# Designing a minibinder against a bacterial phospholipase D-like protein

The target is a bacterial phospholipase D-like domain-containing protein.

Target sequence: MAIAKNILIKRHVELITERAVERFLERLFIRNAPLRCLYIVSPFIAAMQENRFSLADLRTKIEYSQIPTYLITRTPVEDYHSTAMEVLLNSPWIEIRYNQFIHAKVYIAIAKKESESFALFGSGNLTGRARAANIEVAMLVSSEGPGKEILRQLEYWVSVSLRTLKASKLIQPIKVRGN

Starting minibinder sequence: SDELKKLLKKLAKLLKKLLEKAEDSKDEDKVIQIIVKLFMGFFIGDFGPVEVFIPDDNGDDVVITGDFGPGTDEEKLKAMIKMAKAILKVLDKS

Predicted starting complex, target first:
């Protein structure tokens, strides 16, 4: 945990120009707020083994904390993307859908306590430092003040528009009791 | 590409200026919402046309419209940069 992280919480919207996905994962892992669900939209995904938080670490957190997770990515063509998807296969907590036409990079953590929810959207794929662009632009939004409505709109877009209306192809369902 | 990186850098600088101007504005939350909506329109692409009404010095509204439908990433970035500049120009006059 770093002093800069505490300063970042002062506003409902923060502009981020480097390591944006790491900032999202840091809040997810370090704040560790109980989550109701997690949405991940990224055209490309990597295992991120050289990062502080790898894709395997994310899967472990999802399963240990029992977080229903909805993931949309493109059909893997590159080996790194195929390898990353193998990390996520057979998790009963992770729904996987493919949609080859997405360009959006959106990460939404919906907390059980609404005020602890947050989202990231911008130019950054879930691919880690090894494959990160040198220049990024993203916004990290907290669920307070105007950020509350922004999060509601993002969640609606992912859960209704992208998953249902854009007909993203189901590859792996969530397989937990009661769902 | 090198051109996309240059445009992203320019967009980041404009967004920083807009957020700084929002801090000085009479209605900071409204200005921030406008900035976020434009950013969402570009990076998500499914929000449809975005219209922003900003009163000018003559009492008329300046309507800034963005439609982030089909187009190359370069075309979308240029459109976003153009809209960000227009908003900044209006905020500088108030």
């Amino acid at each position: 945990m770093a002093i800069a992280k505490n300063i970042l919480i002062k506003r409902h919207v923060e502009l981020i120009t480097e390591r944006a996905v790491e900032r999202f994962l840091e809040r997810l892992f370090i704040r560790n707020a109980p989550l109701r669900c997690l949405y991940i939209v990224s055209p490309f995904i990597a295992a991120m083994q050289e990062n502080r938080f790898s894709l395997a670490d994310l899967r472990t957190k999802i399963e240990y904390s029992q977080i229903p997770t909805y993931l949309i990515t493109r059909t893997p063509v590159e080996d790194y993307h195929s390898t990353a998807m193998e990390v996520l296969l057979n998790s009963p907590w992770i729904e996987i859908r493919y949609n080859q036409f997405i360009h959006a990079k959106v990460y939404i953590a919906i907390a059980k306590k609404e005020s602890e929810s947050f989202a990231l959207f911008g130019s950054g794929n879930l691919t880690g430092r090894a494959r990160a662009a040198n220049i990024e632009v993203a916004m990290l939004v907290s669920s307070e003040g105007p950020g509350k409505e922004i999060l509601r709109q993002l969640e609606y877009w992912v859960s209704v528009s992208l998953r249902t209306l854009k007909a993203s192809k189901l590859i792996q369902p969530i397989k937990v009791r009661g769902n | 590409s090198d051109e996309l990186k240059k445009l992203l850098k320019k967009l980041a600088k404009l967004l920083k200026k807009l957020l700084e101007k929002a801090e000085d504005s009479k209605d900071e939350d409204k200005v921030i919402q406008i900035i976020v909506k434009l950013f969402m329109g570009f990076f998500i692409g499914d929000f449809g046309p975005v219209e922003v009404f900003i009163p000018d010095d003559n009492g008329d509204d300046v309507v800034i419209t963005g439609d982030f439908g089909p187009g190359t990433d370069e075309e979308k970035l240029k459109a976003m940069i153009k809209m960000a500049k227009a908003i900044l120009k209006v905020l500088d006059k108030s």

Every structure and binding outcome described here is computed rather than measured.

## p.Gln33Leu

Is binding increased, decreased or unchanged by p.Gln33Leu, in the binder's second helix? It is predicted to be essentially unchanged.

Glutamine rests against target Pro146 and Ile150 and hydrogen-bonds to the Pro146 backbone. Leucine cannot make that bond and keeps only Ile150. Meanwhile, binder Ile32 gains contact with target Pro146, and binder Val36 with target Phe121, so losses and gains may cancel. The starting design remains the template, the design in which the next mutation is made.

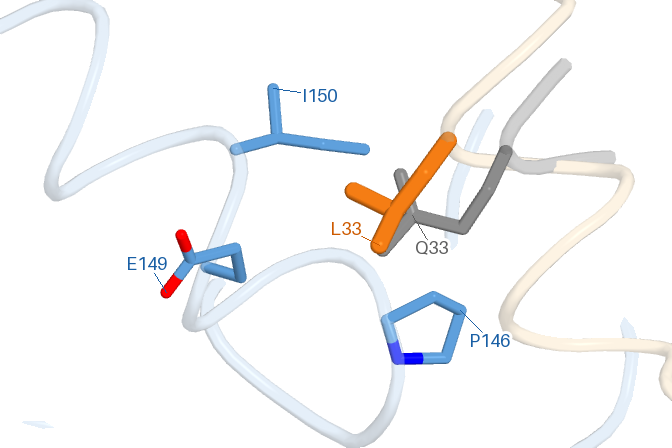
The binder's p.Gln33Leu mutation, with the old side chain in gray, the new one in orange, and target Pro146, Glu149 and Ile150 in blue. The close-ups each come from a single predicted structure, whose polar contacts are dashed; the description keeps to bonds found in a majority of the models.

## p.Ile44Leu

Does p.Ile44Leu, near the end of the second helix, affect how the binder holds the target? It seems to: predicted binding improves.

Isoleucine touches target Val106 and Trp157, whereas leucine touches Leu154 and Trp157. Elsewhere, binder Glu28 loses its salt bridge to target Arg11. Leucine is the same size as isoleucine but branches farther from the backbone, which may suit both the helix and this hydrophobic patch. This variant becomes the template.

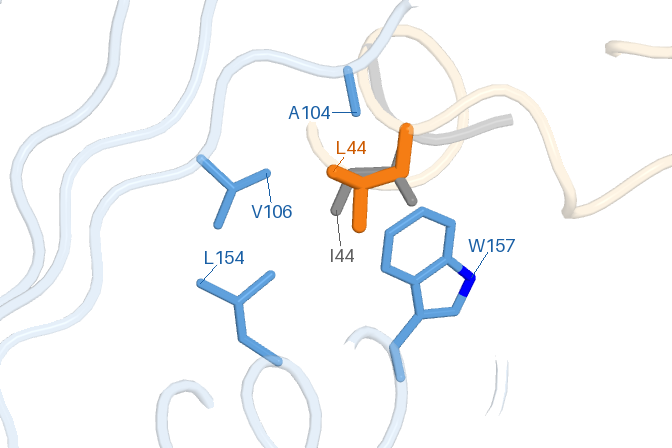
The p.Ile44Leu site with target Ala104, Val106, Leu154 and Trp157.

## p.Ile32Leu

Does the p.Ile32Leu variant bind more tightly than the template does? No, it is predicted to bind far less tightly.

Binder Ile32, in the second helix, only grazes target His12 and Val13. Leucine settles against Val13, and binder Asp46 gains a hydrogen bond to target Trp157. These apparent gains do not explain the loss. The template keeps Ile32.

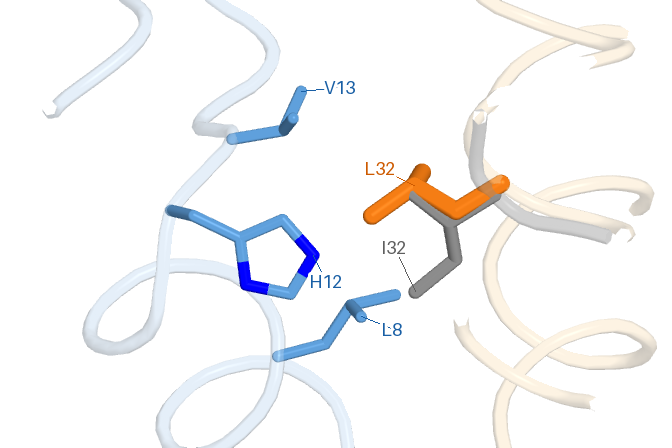
The p.Ile32Leu site with target Leu8, His12 and Val13.

## p.Leu44Val

Does p.Leu44Val leave binding intact? No, it impairs predicted binding.

Valine retains leucine's contacts with target Leu154 and Trp157 and adds Val106 and Phe121, while binder Asp46 gains a salt bridge to target Lys166. Touching more residues is evidently no guarantee of improvement. Valine and isoleucine both branch at the beta carbon, next to the backbone, and both fare worse than leucine here, which suggests that this position disfavors that shape. Leu44 stays.

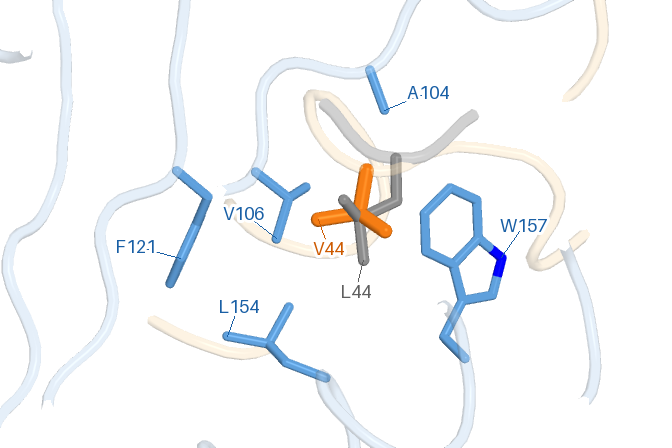
The p.Leu44Val site with target Val106, Phe121, Leu154 and Trp157.

## p.Lys5Ser

Would you expect p.Lys5Ser, early in the first helix, to push affinity up or down? Neither direction, according to the prediction.

Lysine's long side chain lies against target Ile135, which the short serine hardly reaches. That contact seems to contribute little. The template retains Lys5.

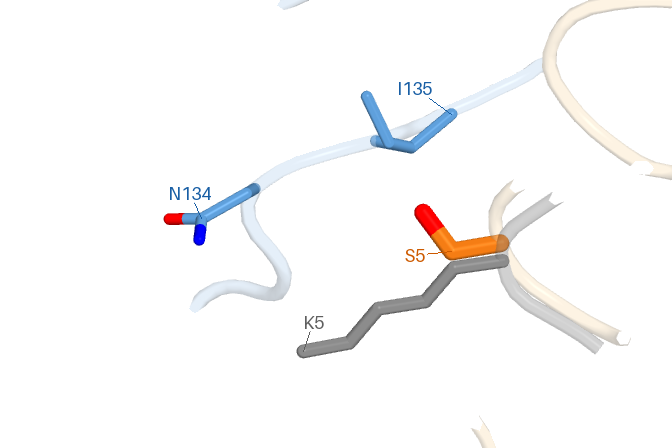
The p.Lys5Ser site with target Asn134 and Ile135.

## p.Leu19Tyr

How would you classify binding after p.Leu19Tyr: increased, decreased or unchanged? Predicted binding is greatly decreased.

Binder Leu19, in the first helix, lightly brushes target Leu15 and Met139. With tyrosine, the binder cannot be placed reliably on the target, so its new contacts are unknown. A bulky ring with a polar hydroxyl may fit poorly beside these nonpolar residues. The mutation is dropped.

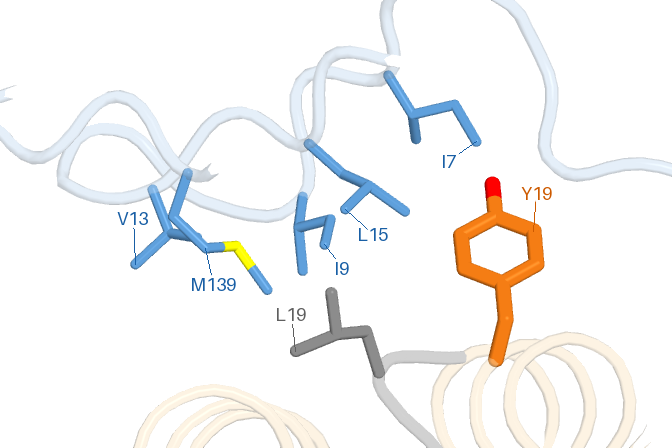
The p.Leu19Tyr site with target Ile7, Ile9, Val13, Leu15 and Met139.

## p.Leu15Ile

Can you tell whether p.Leu15Ile, also in the first helix, affects binding? It appears to: modelled binding weakens sharply.

The binder's Leu15 sits against the target's Leu15 and Met139. Isoleucine keeps the leucine contact but loses the methionine. Since size and hydrophobicity hardly change, shape is the likely cause, perhaps together with isoleucine's weaker preference for helices. The binder keeps its leucine.

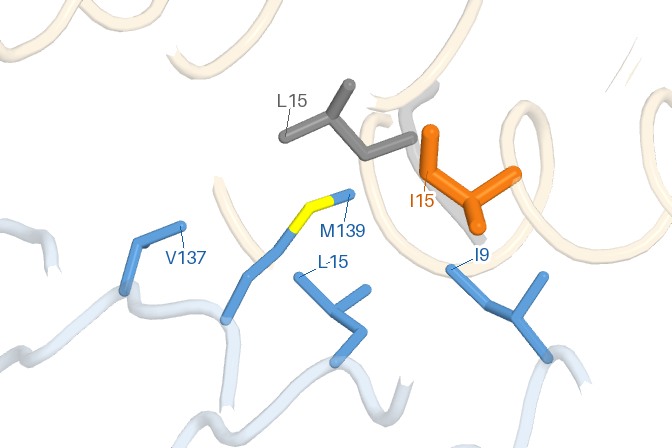
The binder's p.Leu15Ile site with target Ile9, Leu15, Val137 and Met139.

## p.Phe43Leu

Does p.Phe43Leu give tighter binding than the template? No, the variant is predicted to bind about as tightly.

Binder Phe43, in the second helix, lies over target Gly122 and Ser123. Leucine shifts the contact to target Phe121 and Gly122. The aromatic ring therefore seems dispensable when a smaller hydrophobic side chain takes its place. With no clear gain, the template stays as it is.

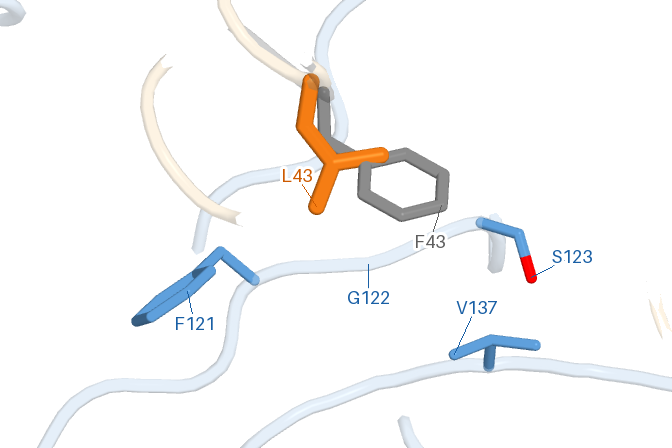
The p.Phe43Leu site with target Phe121, Gly122, Ser123 and Val137.

## p.Lys16Val

Is binding left intact by p.Lys16Val? No, it is predicted to be severely impaired.

Binder Lys16, in the first helix, makes only glancing contact with target Leu15, and the valine variant yields no dependable arrangement of the complex. So faint a contact does not explain the result. Possibly the helix tolerates a flexible, charged lysine much better than a beta-branched valine. Lys16 is retained.

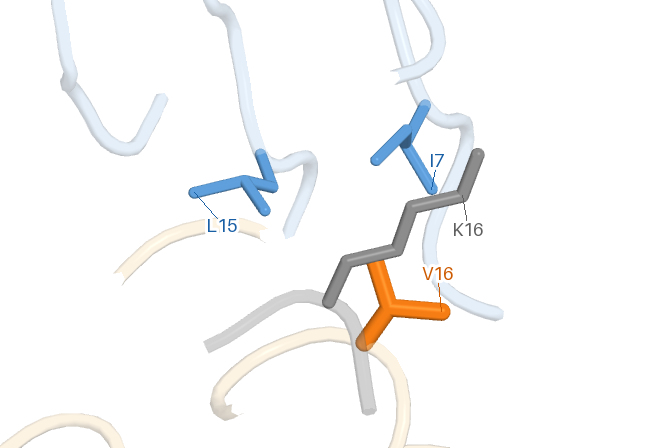
The p.Lys16Val site with target Ile7 and Leu15.

## p.Leu19Ile

Which way does p.Leu19Ile push affinity, up or down? Computed affinity goes down, and by a wide margin.

Leucine skims target Leu15 and Met139, whereas isoleucine makes firmer contact with target Ile9 and Leu15 and leaves Met139. These contacts alone do not account for so large a drop. Taken with the tyrosine variant, the result suggests that position 19 depends on leucine's particular shape. The template is unchanged.

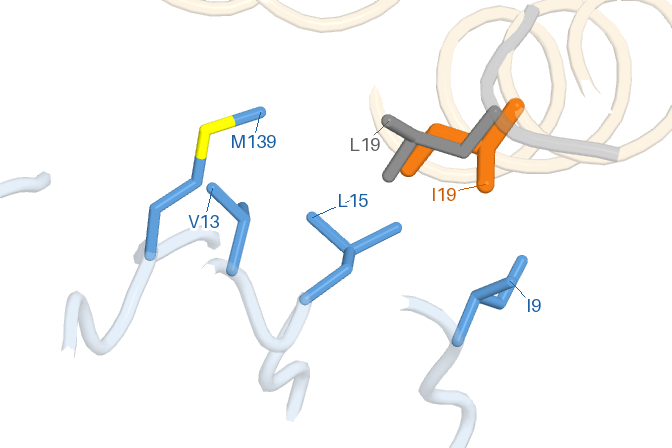
The p.Leu19Ile site with target Ile9, Val13, Leu15 and Met139.

## p.Phe43Tyr

Does p.Phe43Tyr increase binding, decrease it or leave it unchanged? It greatly decreases predicted binding.

Both rings meet target Gly122 and Ser123, so the contacts offer no explanation. The only chemical difference is tyrosine's hydroxyl, which might crowd the site or become buried without a hydrogen-bond partner. This variant is set aside.

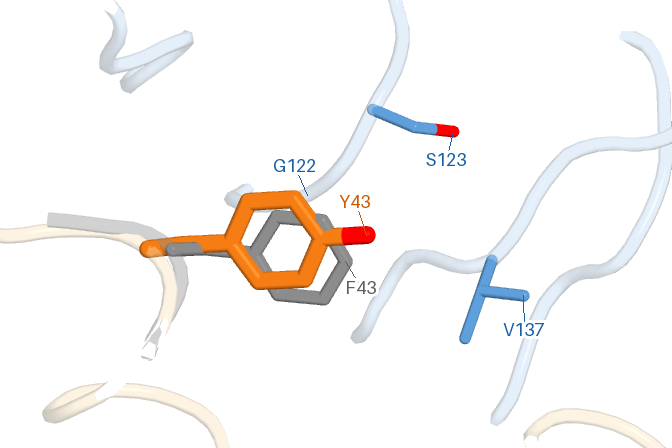
The p.Phe43Tyr site with target Gly122, Ser123 and Val137.

## p.Ile35Leu

Does p.Ile35Leu, in the second helix, make a difference to binding? It seems to: predicted binding becomes much weaker.

Binder Ile35 has no consistent contact with the target, yet with leucine the binder's position on the target becomes uncertain. No lost contact explains this. Isoleucine may instead support the binder's own fold, holding the interface helices in place. Ile35 stays.

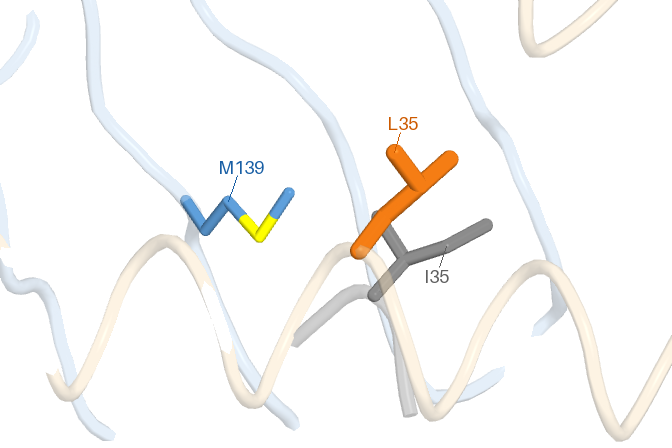
The p.Ile35Leu site with target Met139.

## p.Val36Ala

Does the p.Val36Ala variant hold the target more tightly than the template does? No, less tightly, as modelled.

From the second helix, binder Val36 reaches a hydrophobic patch formed by target Val13, Met139 and Ile150. Alanine reaches only Ile150, probably leaving the patch underfilled. Binder Leu19 gains contact with target Ile9, and binder Ile32 with target Val13 and Pro146, but these apparently fail to compensate. Alanine is not carried forward.

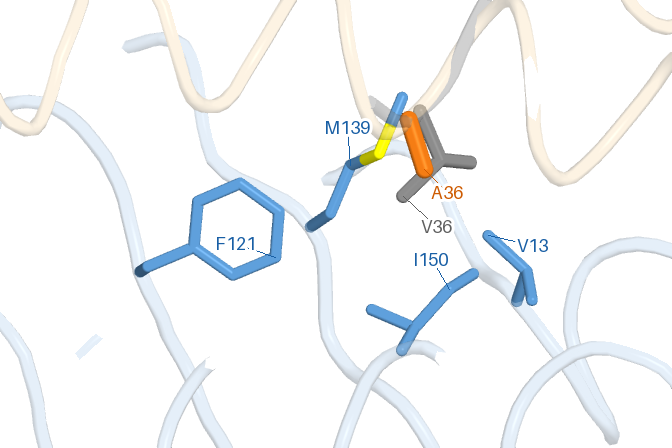
The p.Val36Ala site with target Val13, Phe121, Met139 and Ile150.

## p.Val36Leu

Does p.Val36Leu preserve binding? Yes, and it is predicted to improve it.

Leucine keeps valine's contacts with target Val13, Met139 and Ile150 and extends to Val141. Elsewhere, binder Lys16 meets target Leu8, while target Arg11 gains a contact with binder Glu28 and a salt bridge with binder Asp29. The progression from alanine through valine to leucine suggests that filling this hydrophobic patch helps. The variant, carrying Leu36 and Leu44, becomes the template.

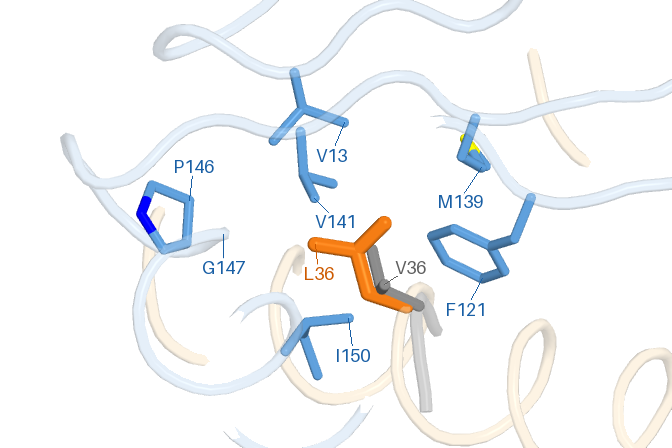
The p.Val36Leu site with target Val13, Met139, Val141 and Ile150.

## p.Phe43Val

In your opinion, does p.Phe43Val move affinity up or down? Up, according to the prediction.

Phenylalanine lies against target Gly122 and Ser123, and valine against Phe121 and Gly122. Glycine leaves the target's backbone exposed, and a compact nonpolar side chain may fit more comfortably there. However, leucine reaches the same residues without a gain, so contacts alone do not explain the improvement. Valine's smaller size could matter, as could binder Leu36, which the p.Phe43Leu variant lacks. Val43 joins the template.

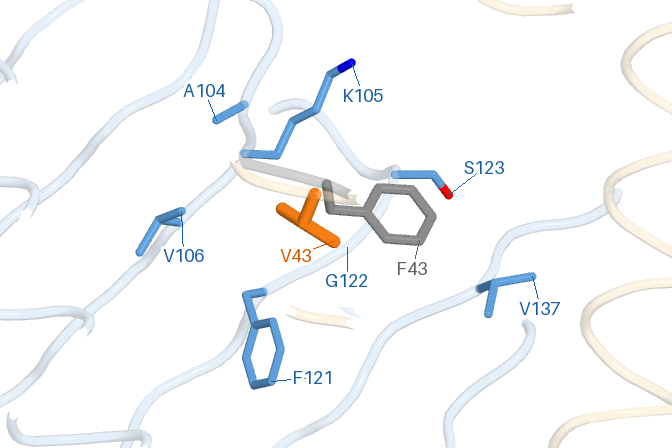
The p.Phe43Val site with target Val106, Phe121, Gly122, Ser123 and Val137.

## p.Gln33Leu in the updated template

With Leu36, Val43 and Leu44 in the binder, is binding increased, decreased or unchanged by p.Gln33Leu? Predicted binding is again about the same.

Glutamine now only brushes target Pro146 and Ile150, and leucine sits more firmly against both. That closer hydrophobic contact brings no clear benefit, suggesting that either residue serves here. Gln33 stays.

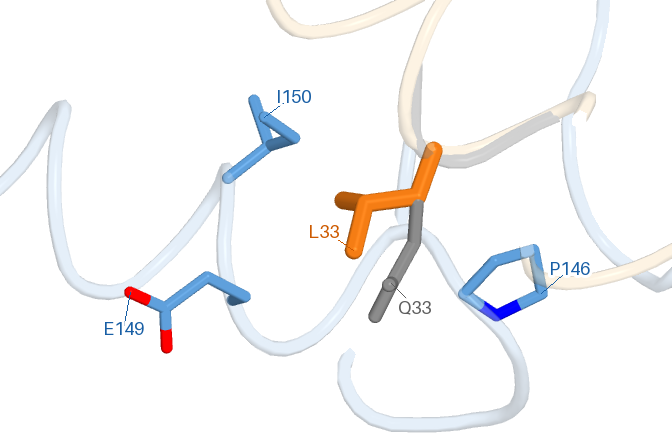
The p.Gln33Leu site with target Pro146, Glu149 and Ile150.

## The resulting design

The best design overall is p.Val36Leu/p.Phe43Val/p.Ile44Leu. It is predicted to bind far better than the starting design, and its interface is modelled with confidence.

Final sequence: SDELKKLLKKLAKLLKKLLEKAEDSKDEDKVIQIILKLFMGFVLGDFGPVEVFIPDDNGDDVVITGDFGPGTDEEKLKAMIKMAKAILKVLDKS

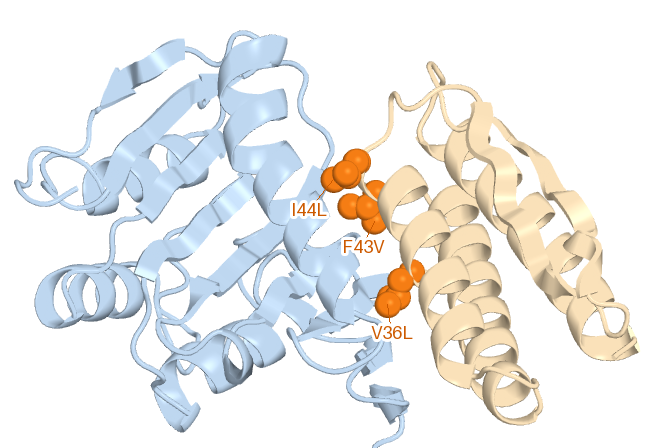
The whole final complex, with the target in pale blue, the binder in pale orange and the side chains changed by p.Val36Leu/p.Phe43Val/p.Ile44Leu as orange spheres.

## What does this target want from a binder?

The predictions favor a hydrophobic face centered on the binder's second helix. They prefer leucine at 36 to fill the patch of target Val13, Met139, Val141 and Ile150, compact valine at 43 against target Phe121 and Gly122, and leucine at 44 against target Leu154 and Trp157. Binder Ile32 sits by target Val13 and Pro146. Binder Phe39 and Met40 make broad contact around target Phe121, although no variant tests them.

On the first helix, the predictions favor leucine at binder positions 15 and 19, which together cover target Leu8, Leu15 and Met139. Modelled salt bridges surround this nonpolar center, joining binder Glu23, Asp29 and Asp46 to target Lys10, Arg11 and Lys166, respectively, though their individual value is untested. Binder positions 5 and 33 tolerate the replacements tried.

In the binder, the predictions disfavor tyrosine at 19 or 43, alanine at 36, and valine at 16 or 44. They also argue against treating leucine and isoleucine as interchangeable, even where a residue has little or no contact with the target: leucine is favored at 15, 19 and 44, and isoleucine at 32 and 35.